# Side-chain swaps in a minibinder against a DeoR/GlpR regulator

The target was a DeoR/GlpR family DNA-binding transcription regulator from Gammaproteobacteria.

Target sequence: LRAGETVFIENGSSNALLARTLAERGDITIITVSSYIAHLLKETPGEVILLGGIYQKRSESMVGPLTRQFIQQVHFSKAFIGIDGWQAETGFTGRDMMRADVVNAVLEKHCEAIILSDSSKFSAVHPYPLGPAGRFNRVITDDRLPAACRDQLLHSGLTVDIVPYV

Starting binder: SVSEEKKERARKVLDYLEEQAKKGSVDEVIYLIALATLLVKKNVSEEIAEAMFNVAREIMKKQKPKTAKELVDAMAKEVREEIDS

In silico complex, binder last:
Amino acid sequence: LRAGETVFIENGSSNALLARTLAERGDITIITVSSYIAHLLKETPGEVILLGGIYQKRSESMVGPLTRQFIQQVHFSKAFIGIDGWQAETGFTGRDMMRADVVNAVLEKHCEAIILSDSSKFSAVHPYPLGPAGRFNRVITDDRLPAACRDQLLHSGLTVDIVPYV
Amino acid sequence: SVSEEKKERARKVLDYLEEQAKKGSVDEVIYLIALATLLVKKNVSEEIAEAMFNVAREIMKKQKPKTAKELVDAMAKEVREEIDS
């Protein structure tokens, strides 16, 4: 990341930790739909853009058509996206329809789409597709990722970075 | 109390981060630290995970490391002290 670069950070436990550390740079802008993440960044240097919309209380995230419209009107070079599952034939999946729509709006943008998630998400399947797998650029996960799943991700064109599982 | 097996797995994560720091940028290592912290929190120790996270954030805030190695070496030193305590 360069000074002045803008990063979208969607939601999720890993992404919240990332946002808090990355924000200490002070020279980048973080865009998020998560009021939870925005709150965690209250005291950090740098600009935070919290996109509006329908406040979905259970996820502490903004969702809906206005949120999609706001995503269309901003620019970011990287997006860190939370997923809930993986299905071999269709790719990444989400458990919530409204959040999945927000993710899919982000995937329509010209950006590097990065998944930062533990491997347990690859053992679950949820109802809502999150873009085609080949739209994503990179998965950062742990070494309990099944070999077949790793092979499928690589075949789809993603890079896969493996952190040792503890 | 954290078992010796779990402590050794945390040390393995630190070794991994140190190796990645030889070739990665500061930001790329931050991505790896975020996931590593979550895994340590889930499987090893909330205290060790908090040390990893807080030390990394303080280094970013105060030292403004220019290389991934500066960040990870400083963080790993302090976390190893926590593991050994």
């Amino acid at each position: 990341l360069r000074a002045g670069e803008t990063v979208f950070i969607e939601n999720g436990s890993s992404n919240a930790l990332l946002a808090r550390t990355l924000a200490e740079r002070g020279d980048i802008t973080i865009i998020t739909v998560s009021s939870y993440i925005a709150h965690l960044l209250k005291e950090t240097p740098g600009e935070v853009i919290l996109l509006g919309g329908i406040y979905q209380k259970r996820s502490e995230s903004m969702v809906g058509p206005l949120t999609r419209q706001f995503i269309q009107q901003v620019h970011f070079s990287k997006a860190f996206i939370g997923i809930d599952g993986w299905q071999a034939e269709t790719g990444f999946t989400g458990r919530d329809m409204m959040r999945a729509d927000v993710v899919n709006a982000v995937l329509e943008k010209h950006c590097e789409a990065i998944i930062l998630s533990d491997s347990s998400k690859f053992s679950a399947v949820h109802p809502y597709p999150l873009g085609p797998a080949g739209r994503f650029n990179r998965v950062i996960t742990d070494d309990r990722l099944p070999a077949a799943c790793r092979d499928q991700l690589l075949h789809s064109g993603l890079t896969v970075d493996i952190v040792p599982y503890v | 109390s954290v078992s010796e097996e779990k402590k050794e797995r945390a040390r393995k994560v630190l070794d991994y981060l140190e190796e990645q720091a030889k070739k990665g940028s500061v930001d790329e290592v931050i991505y790896l630290i975020a996931l590593a912290t979550l895994l340590v929190k889930k499987n090893v120790s909330e205290e060790i995970a908090e040390a990893m996270f807080n030390v990394a954030r303080e280094i970013m805030k105060k030292q403004k490391p220019k290389t991934a190695k500066e960040l990870v070496d400083a963080m790993a030193k302090e976390v190893r002290e926590e593991i050994d305590s």

Every structure and binding outcome here was computed, not measured.

## The binder's second helix and its neighbours

The first variant put lysine in place of Glu28 and phenylalanine in place of Leu39, and predicted affinity fell sharply. Lys28 formed a salt bridge with target Asp161, and Phe39 added packing against target Asp118 and Val163. However, binder Leu35 lost target Asp118, and binder Lys64 lost a hydrogen bond to the target backbone. The larger ring may have disturbed the fit.

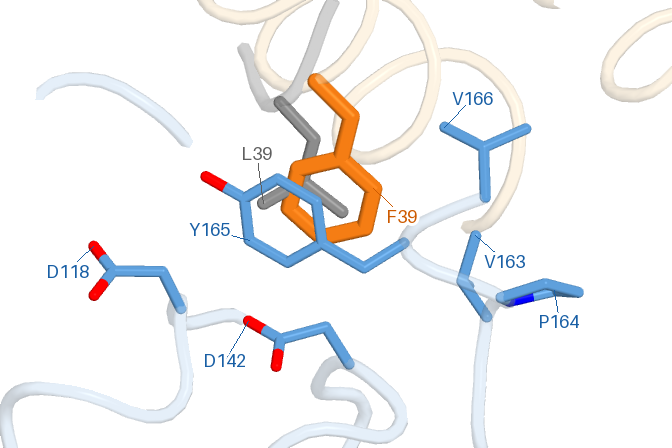
Phenylalanine (orange) in place of binder Leu39 (gray), with target residues including Asp118, Asp142, Val163 and Tyr165 in blue. Only one of the repeated predictions is pictured each time, with dashes for its possible hydrogen bonds; the description keeps to bonds found in a majority of the models.

With threonine in place of Leu35 and isoleucine in place of Asn43, the design ranked worse. Leu35 had nestled among target Leu116, Ser117, Asp118, Ile140, Thr141 and Val163, whereas the shorter threonine reached only Val163. Isoleucine could not keep the asparagine's hydrogen bond to target Tyr165, and the binder shifted position.

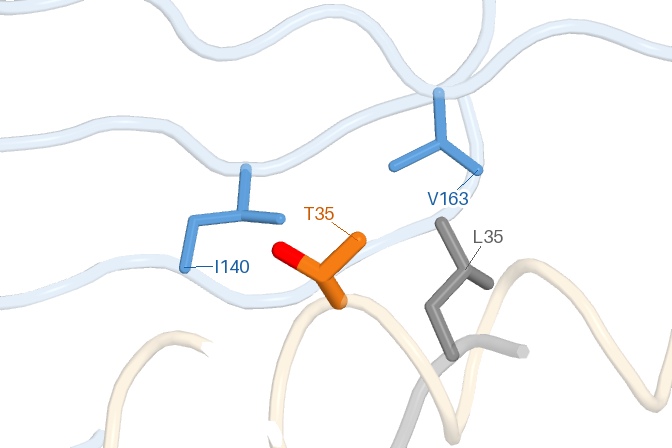
Threonine in place of binder Leu35 near target Ile140 and Val163, with the old binder overlaid on the new pose.

Lysine in place of Tyr31, with histidine in place of Arg57, was inferior by the score. Lys31 gave up the tyrosine's contact with target Leu18 and brought a positive charge near target Arg138, probably a poor match for this largely hydrophobic patch. His57 made a hydrogen bond to target Glu24 where arginine had made a salt bridge.

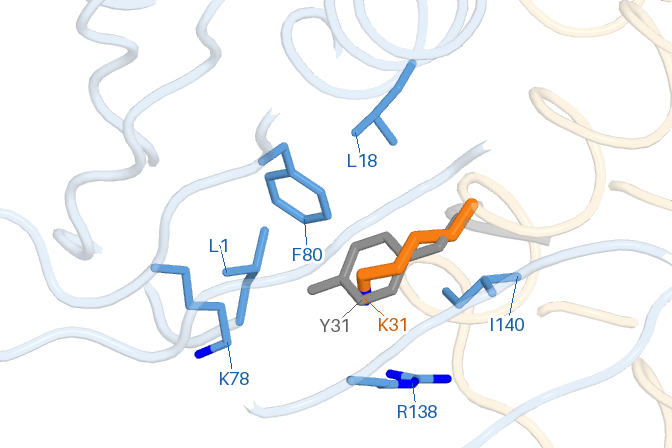
Lysine in place of binder Tyr31, with target Leu18, Phe80, Arg138 and Ile140.

Next came tyrosine in place of Glu28 and lysine in place of Leu38, and predicted affinity rose. Glu28 had only grazed the target, while Tyr28 packed against target Asp161 and hydrogen-bonded to it. Leu38 had rested on target Ser13 and Ser14; lysine hydrogen-bonded to both and formed a salt bridge with target Asp118. Both swaps plausibly supplied partners for polar groups, and this variant became the parent sequence.

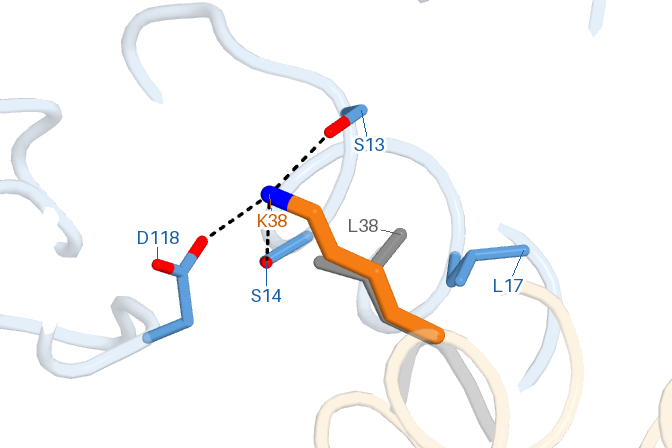
Lysine in place of binder Leu38, with target Ser13, Ser14, Leu17 and Asp118.

Phenylalanine in place of Ile30 and serine in place of Tyr31 ranked far worse than the new parent sequence. Serine touched target Leu116 but abandoned Leu18, Phe80 and Ile140, probably leaving that patch underfilled. Phe30 reached target Arg25, which lost its salt bridge to binder Asp27.

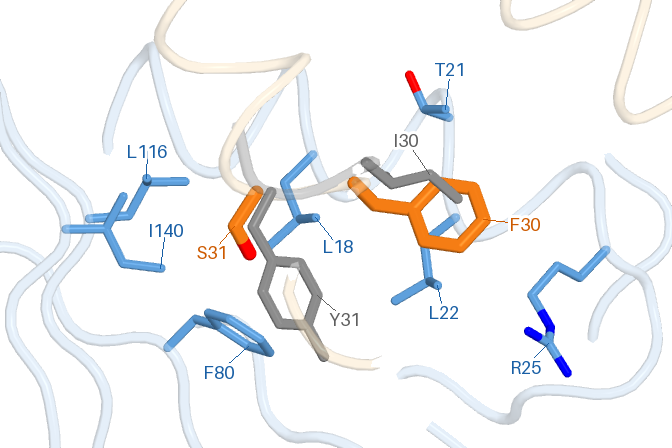
Serine in place of binder Tyr31 and phenylalanine in place of Ile30, with target Leu18, Arg25, Phe80 and Ile140.

## The target's C-terminal tail and adjoining hydrophobic surface

Arginine in place of Lys42 and aspartate in place of Asn43 left predicted affinity essentially unchanged. Arg42 gained a salt bridge to target Asp118 and a hydrogen bond to Tyr165, but approached the target's positive Arg144. Asp43 held target Tyr165 while letting go of Val166. Gains and losses may have cancelled, and neither swap was kept.

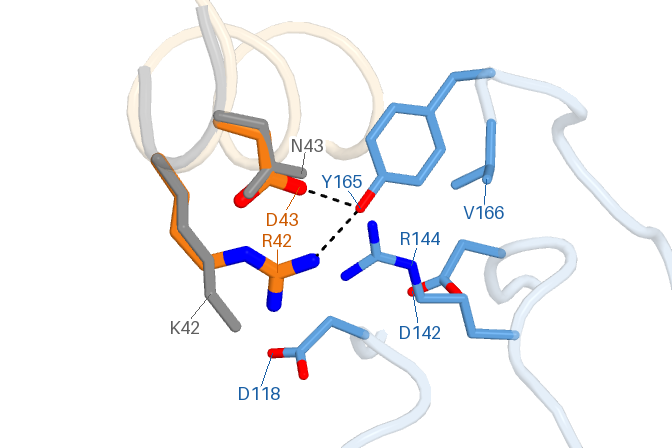
Aspartate in place of binder Asn43 and arginine in place of Lys42, with target Asp118, Arg144, Tyr165 and Val166.

A variant with methionine in place of Leu32 and asparagine in place of Leu39 ranked worse. Met32 settled against target Val163, which leucine had only brushed. Asn39 kept target Tyr165 but lost Asp142, suggesting that the polar side chain filled this space less well.

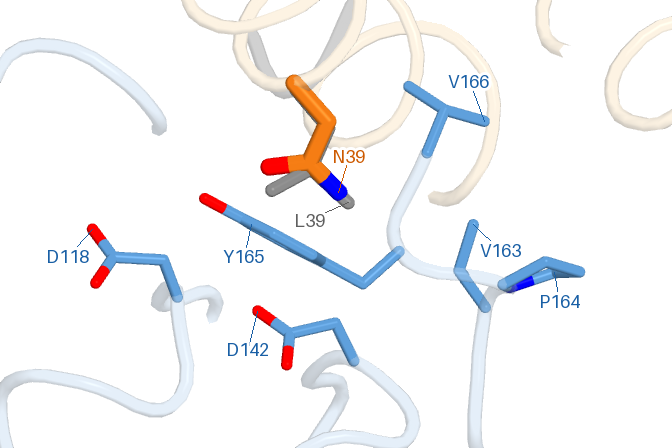
Asparagine in place of binder Leu39, with target Asp142, Val163 and Tyr165.

When phenylalanine went in place of both Ala34 and Val40, predicted affinity fell steeply. The complex could not be modelled reliably, so the new contacts were unknown. Ala34 had sat against target Leu17 and Leu18, where a ring might not fit, although the swap at position 40, near target Val166, could also have contributed.

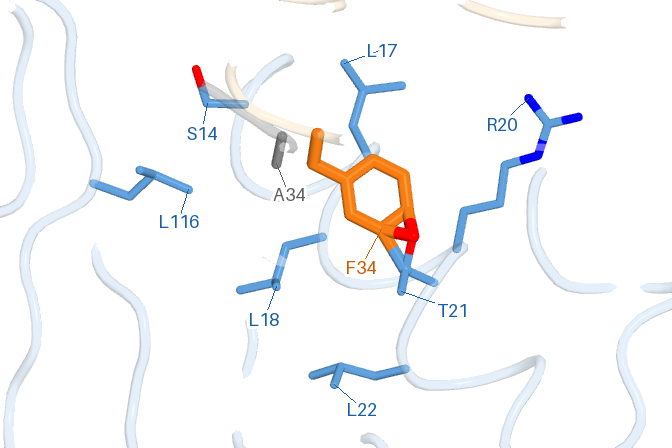
Phenylalanine in place of binder Ala34, with target Leu17, Leu18 and Thr21.

Valine in place of Tyr31 together with histidine in place of Leu35 was greatly inferior by the score. Val31 picked up target Leu116 but lost Ile140, while His35 lost target Leu116 and Asp118. Shrinking one side chain and making its neighbour more polar likely spoiled their joint fit on the target's strands.

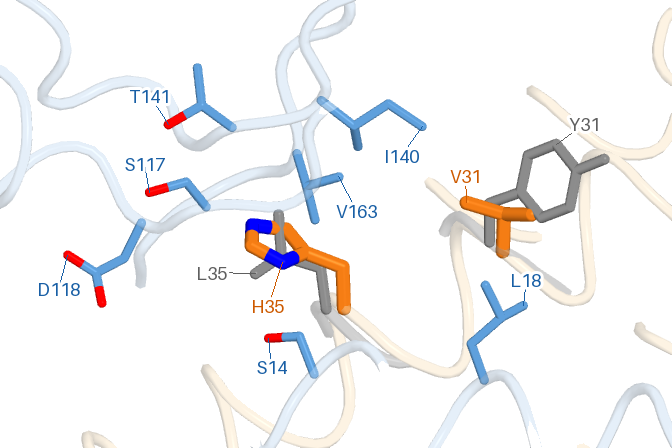
Histidine in place of binder Leu35 and valine in place of Tyr31, with target Leu18, Ile140, Thr141 and Val163.

With leucine in place of Arg9 and methionine in place of Val44, the binder ranked much worse. Both positions still touched the target's terminal Val166, but binder Val13 and Asn43 no longer did. These modest changes did not readily explain so large a drop.

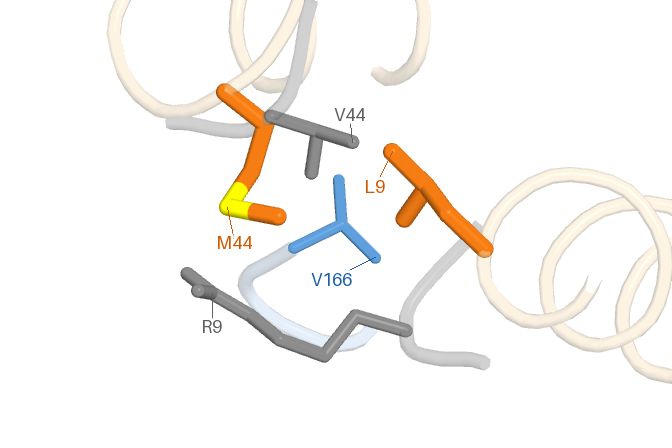
Leucine in place of binder Arg9 and methionine in place of Val44, with target Val166.

## The target helix from Leu17 to Arg25

Aspartate in place of Ala34 and leucine in place of Arg57 brought a large fall in predicted affinity. No dependable binding geometry emerged. Judging from the parent sequence, aspartate would have pressed a charge against target Leu17 and Leu18, while leucine could not have kept the salt bridge to target Glu24.

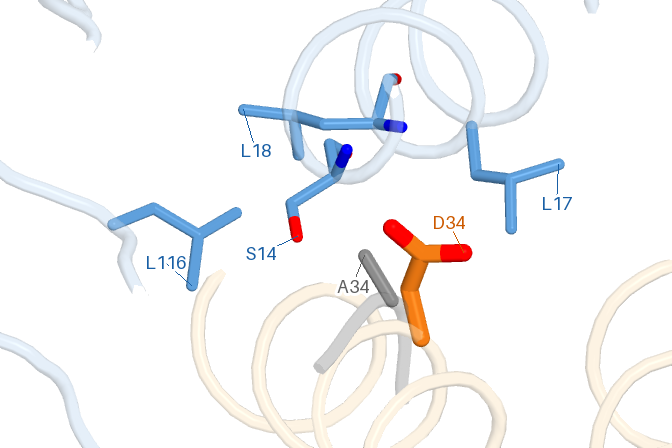
Aspartate in place of binder Ala34, with target Ser14, Leu17, Leu18 and Leu116.

Aspartate in place of Phe53 and arginine in place of Lys61 proved superior by the score. Phe53 had leaned on target Leu17 and Arg20; aspartate kept the first contact and turned the second into a salt bridge. Arg61 formed a salt bridge with target Glu24 as binder Arg57 relinquished its own. Better charge matching along this helix probably helped, and both swaps joined the parent sequence.

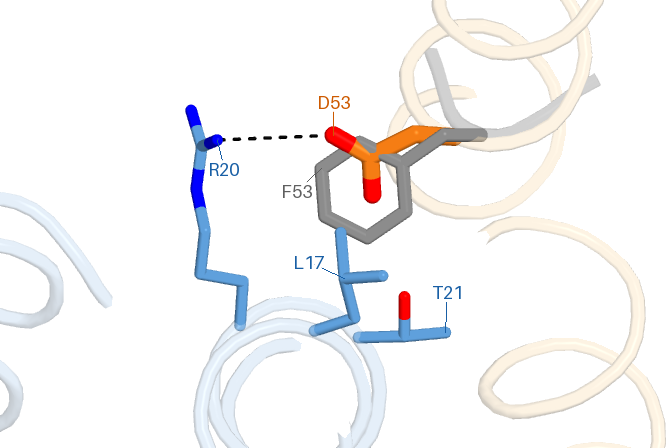
Aspartate in place of binder Phe53, with target Leu17, Arg20 and Thr21.

## The edges of the interface

Given alanine in place of Asp27 and methionine in place of Leu32, the design ranked worse. Alanine still touched target Leu1 but lost the hydrogen bond to its backbone and the salt bridge with target Arg25. Met32 again met target Val163, apparently without compensating, though its own effect was never isolated.

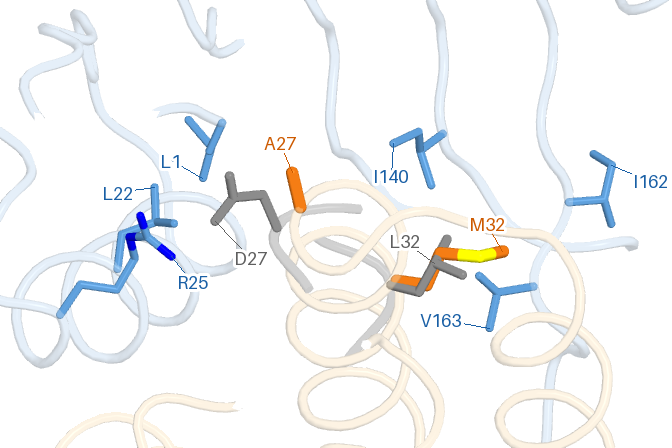
Alanine in place of binder Asp27 and methionine in place of Leu32, with target Leu1, Arg25 and Val163.

Alanine in place of Asp27 was then paired with asparagine in place of Leu39, and predicted affinity fell a long way. The binder could not be placed with confidence. Each swap had ranked worse alongside Met32; together they may have loosened two separate holds, one at target Leu1 and Arg25, the other at target Asp142 and Tyr165.

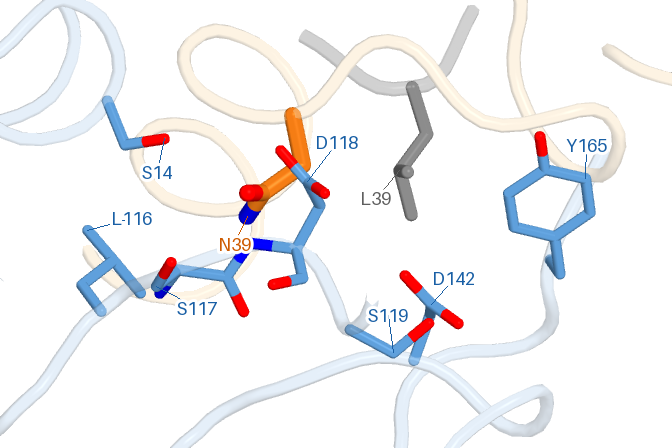
Asparagine in place of binder Leu39, with the variant superposed on the earlier pose near target Asp118, Asp142 and Tyr165.

Tryptophan in place of Asn43 with tyrosine in place of Arg57 was inferior by the score. Trp43 lay against target Tyr165 but lost the hydrogen bonds to it and to the backbone of target Val166. Tyr57 hydrogen-bonded to target Glu24, whose salt bridge with binder Arg61 disappeared. New polar contacts from binder Lys42 seemingly did not offset these losses.

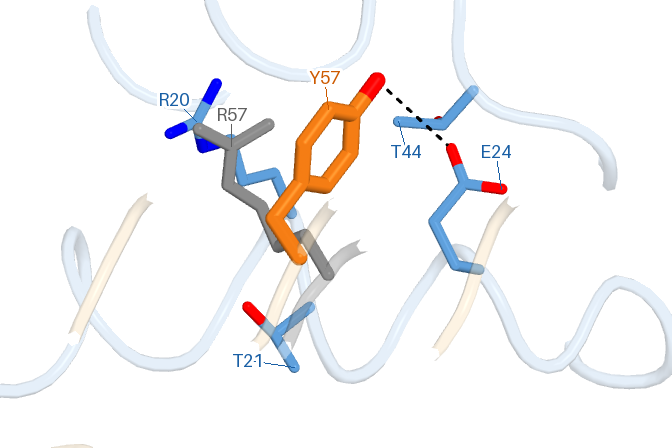
Tyrosine in place of binder Arg57, with target Arg20, Thr21 and Glu24.

## The whole interface

The best design carried Tyr28, Lys38, Asp53 and Arg61, ranked better than the starting binder, and had a confidently predicted interface.

Final binder: SVSEEKKERARKVLDYLEEQAKKGSVDYVIYLIALATKLVKKNVSEEIAEAMDNVAREIMRKQKPKTAKELVDAMAKEVREEIDS

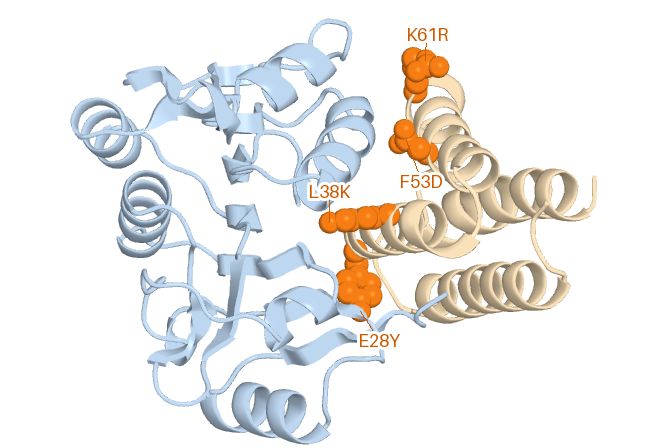
The final complex, with the target pale blue, the binder pale orange and the side chains changed from the start as orange spheres.

The predictions favored a closely fitted hydrophobic centre on the binder's second helix: aromatic Tyr31 over target Leu18, Phe80 and Ile140, small Ala34 against the target helix, and leucines at 35 and 39. Around it they favored matched polar partners: binder Asp27 with target Arg25, Tyr28 with target Asp161, Lys38 with target Ser13 and Asp118, Asn43 with the target's tail, Asp53 with target Arg20, and Arg61 with target Glu24.

They disfavored variants with bulk or charge at binder position 34, nonaromatic residues at 31, polar residues at 35, phenylalanine or asparagine at 39, or lost hydrogen bonds at 27 and 43, as well as the joint replacement of Arg9 and Val44. Because the swaps always came in pairs, each single-position preference remained an inference.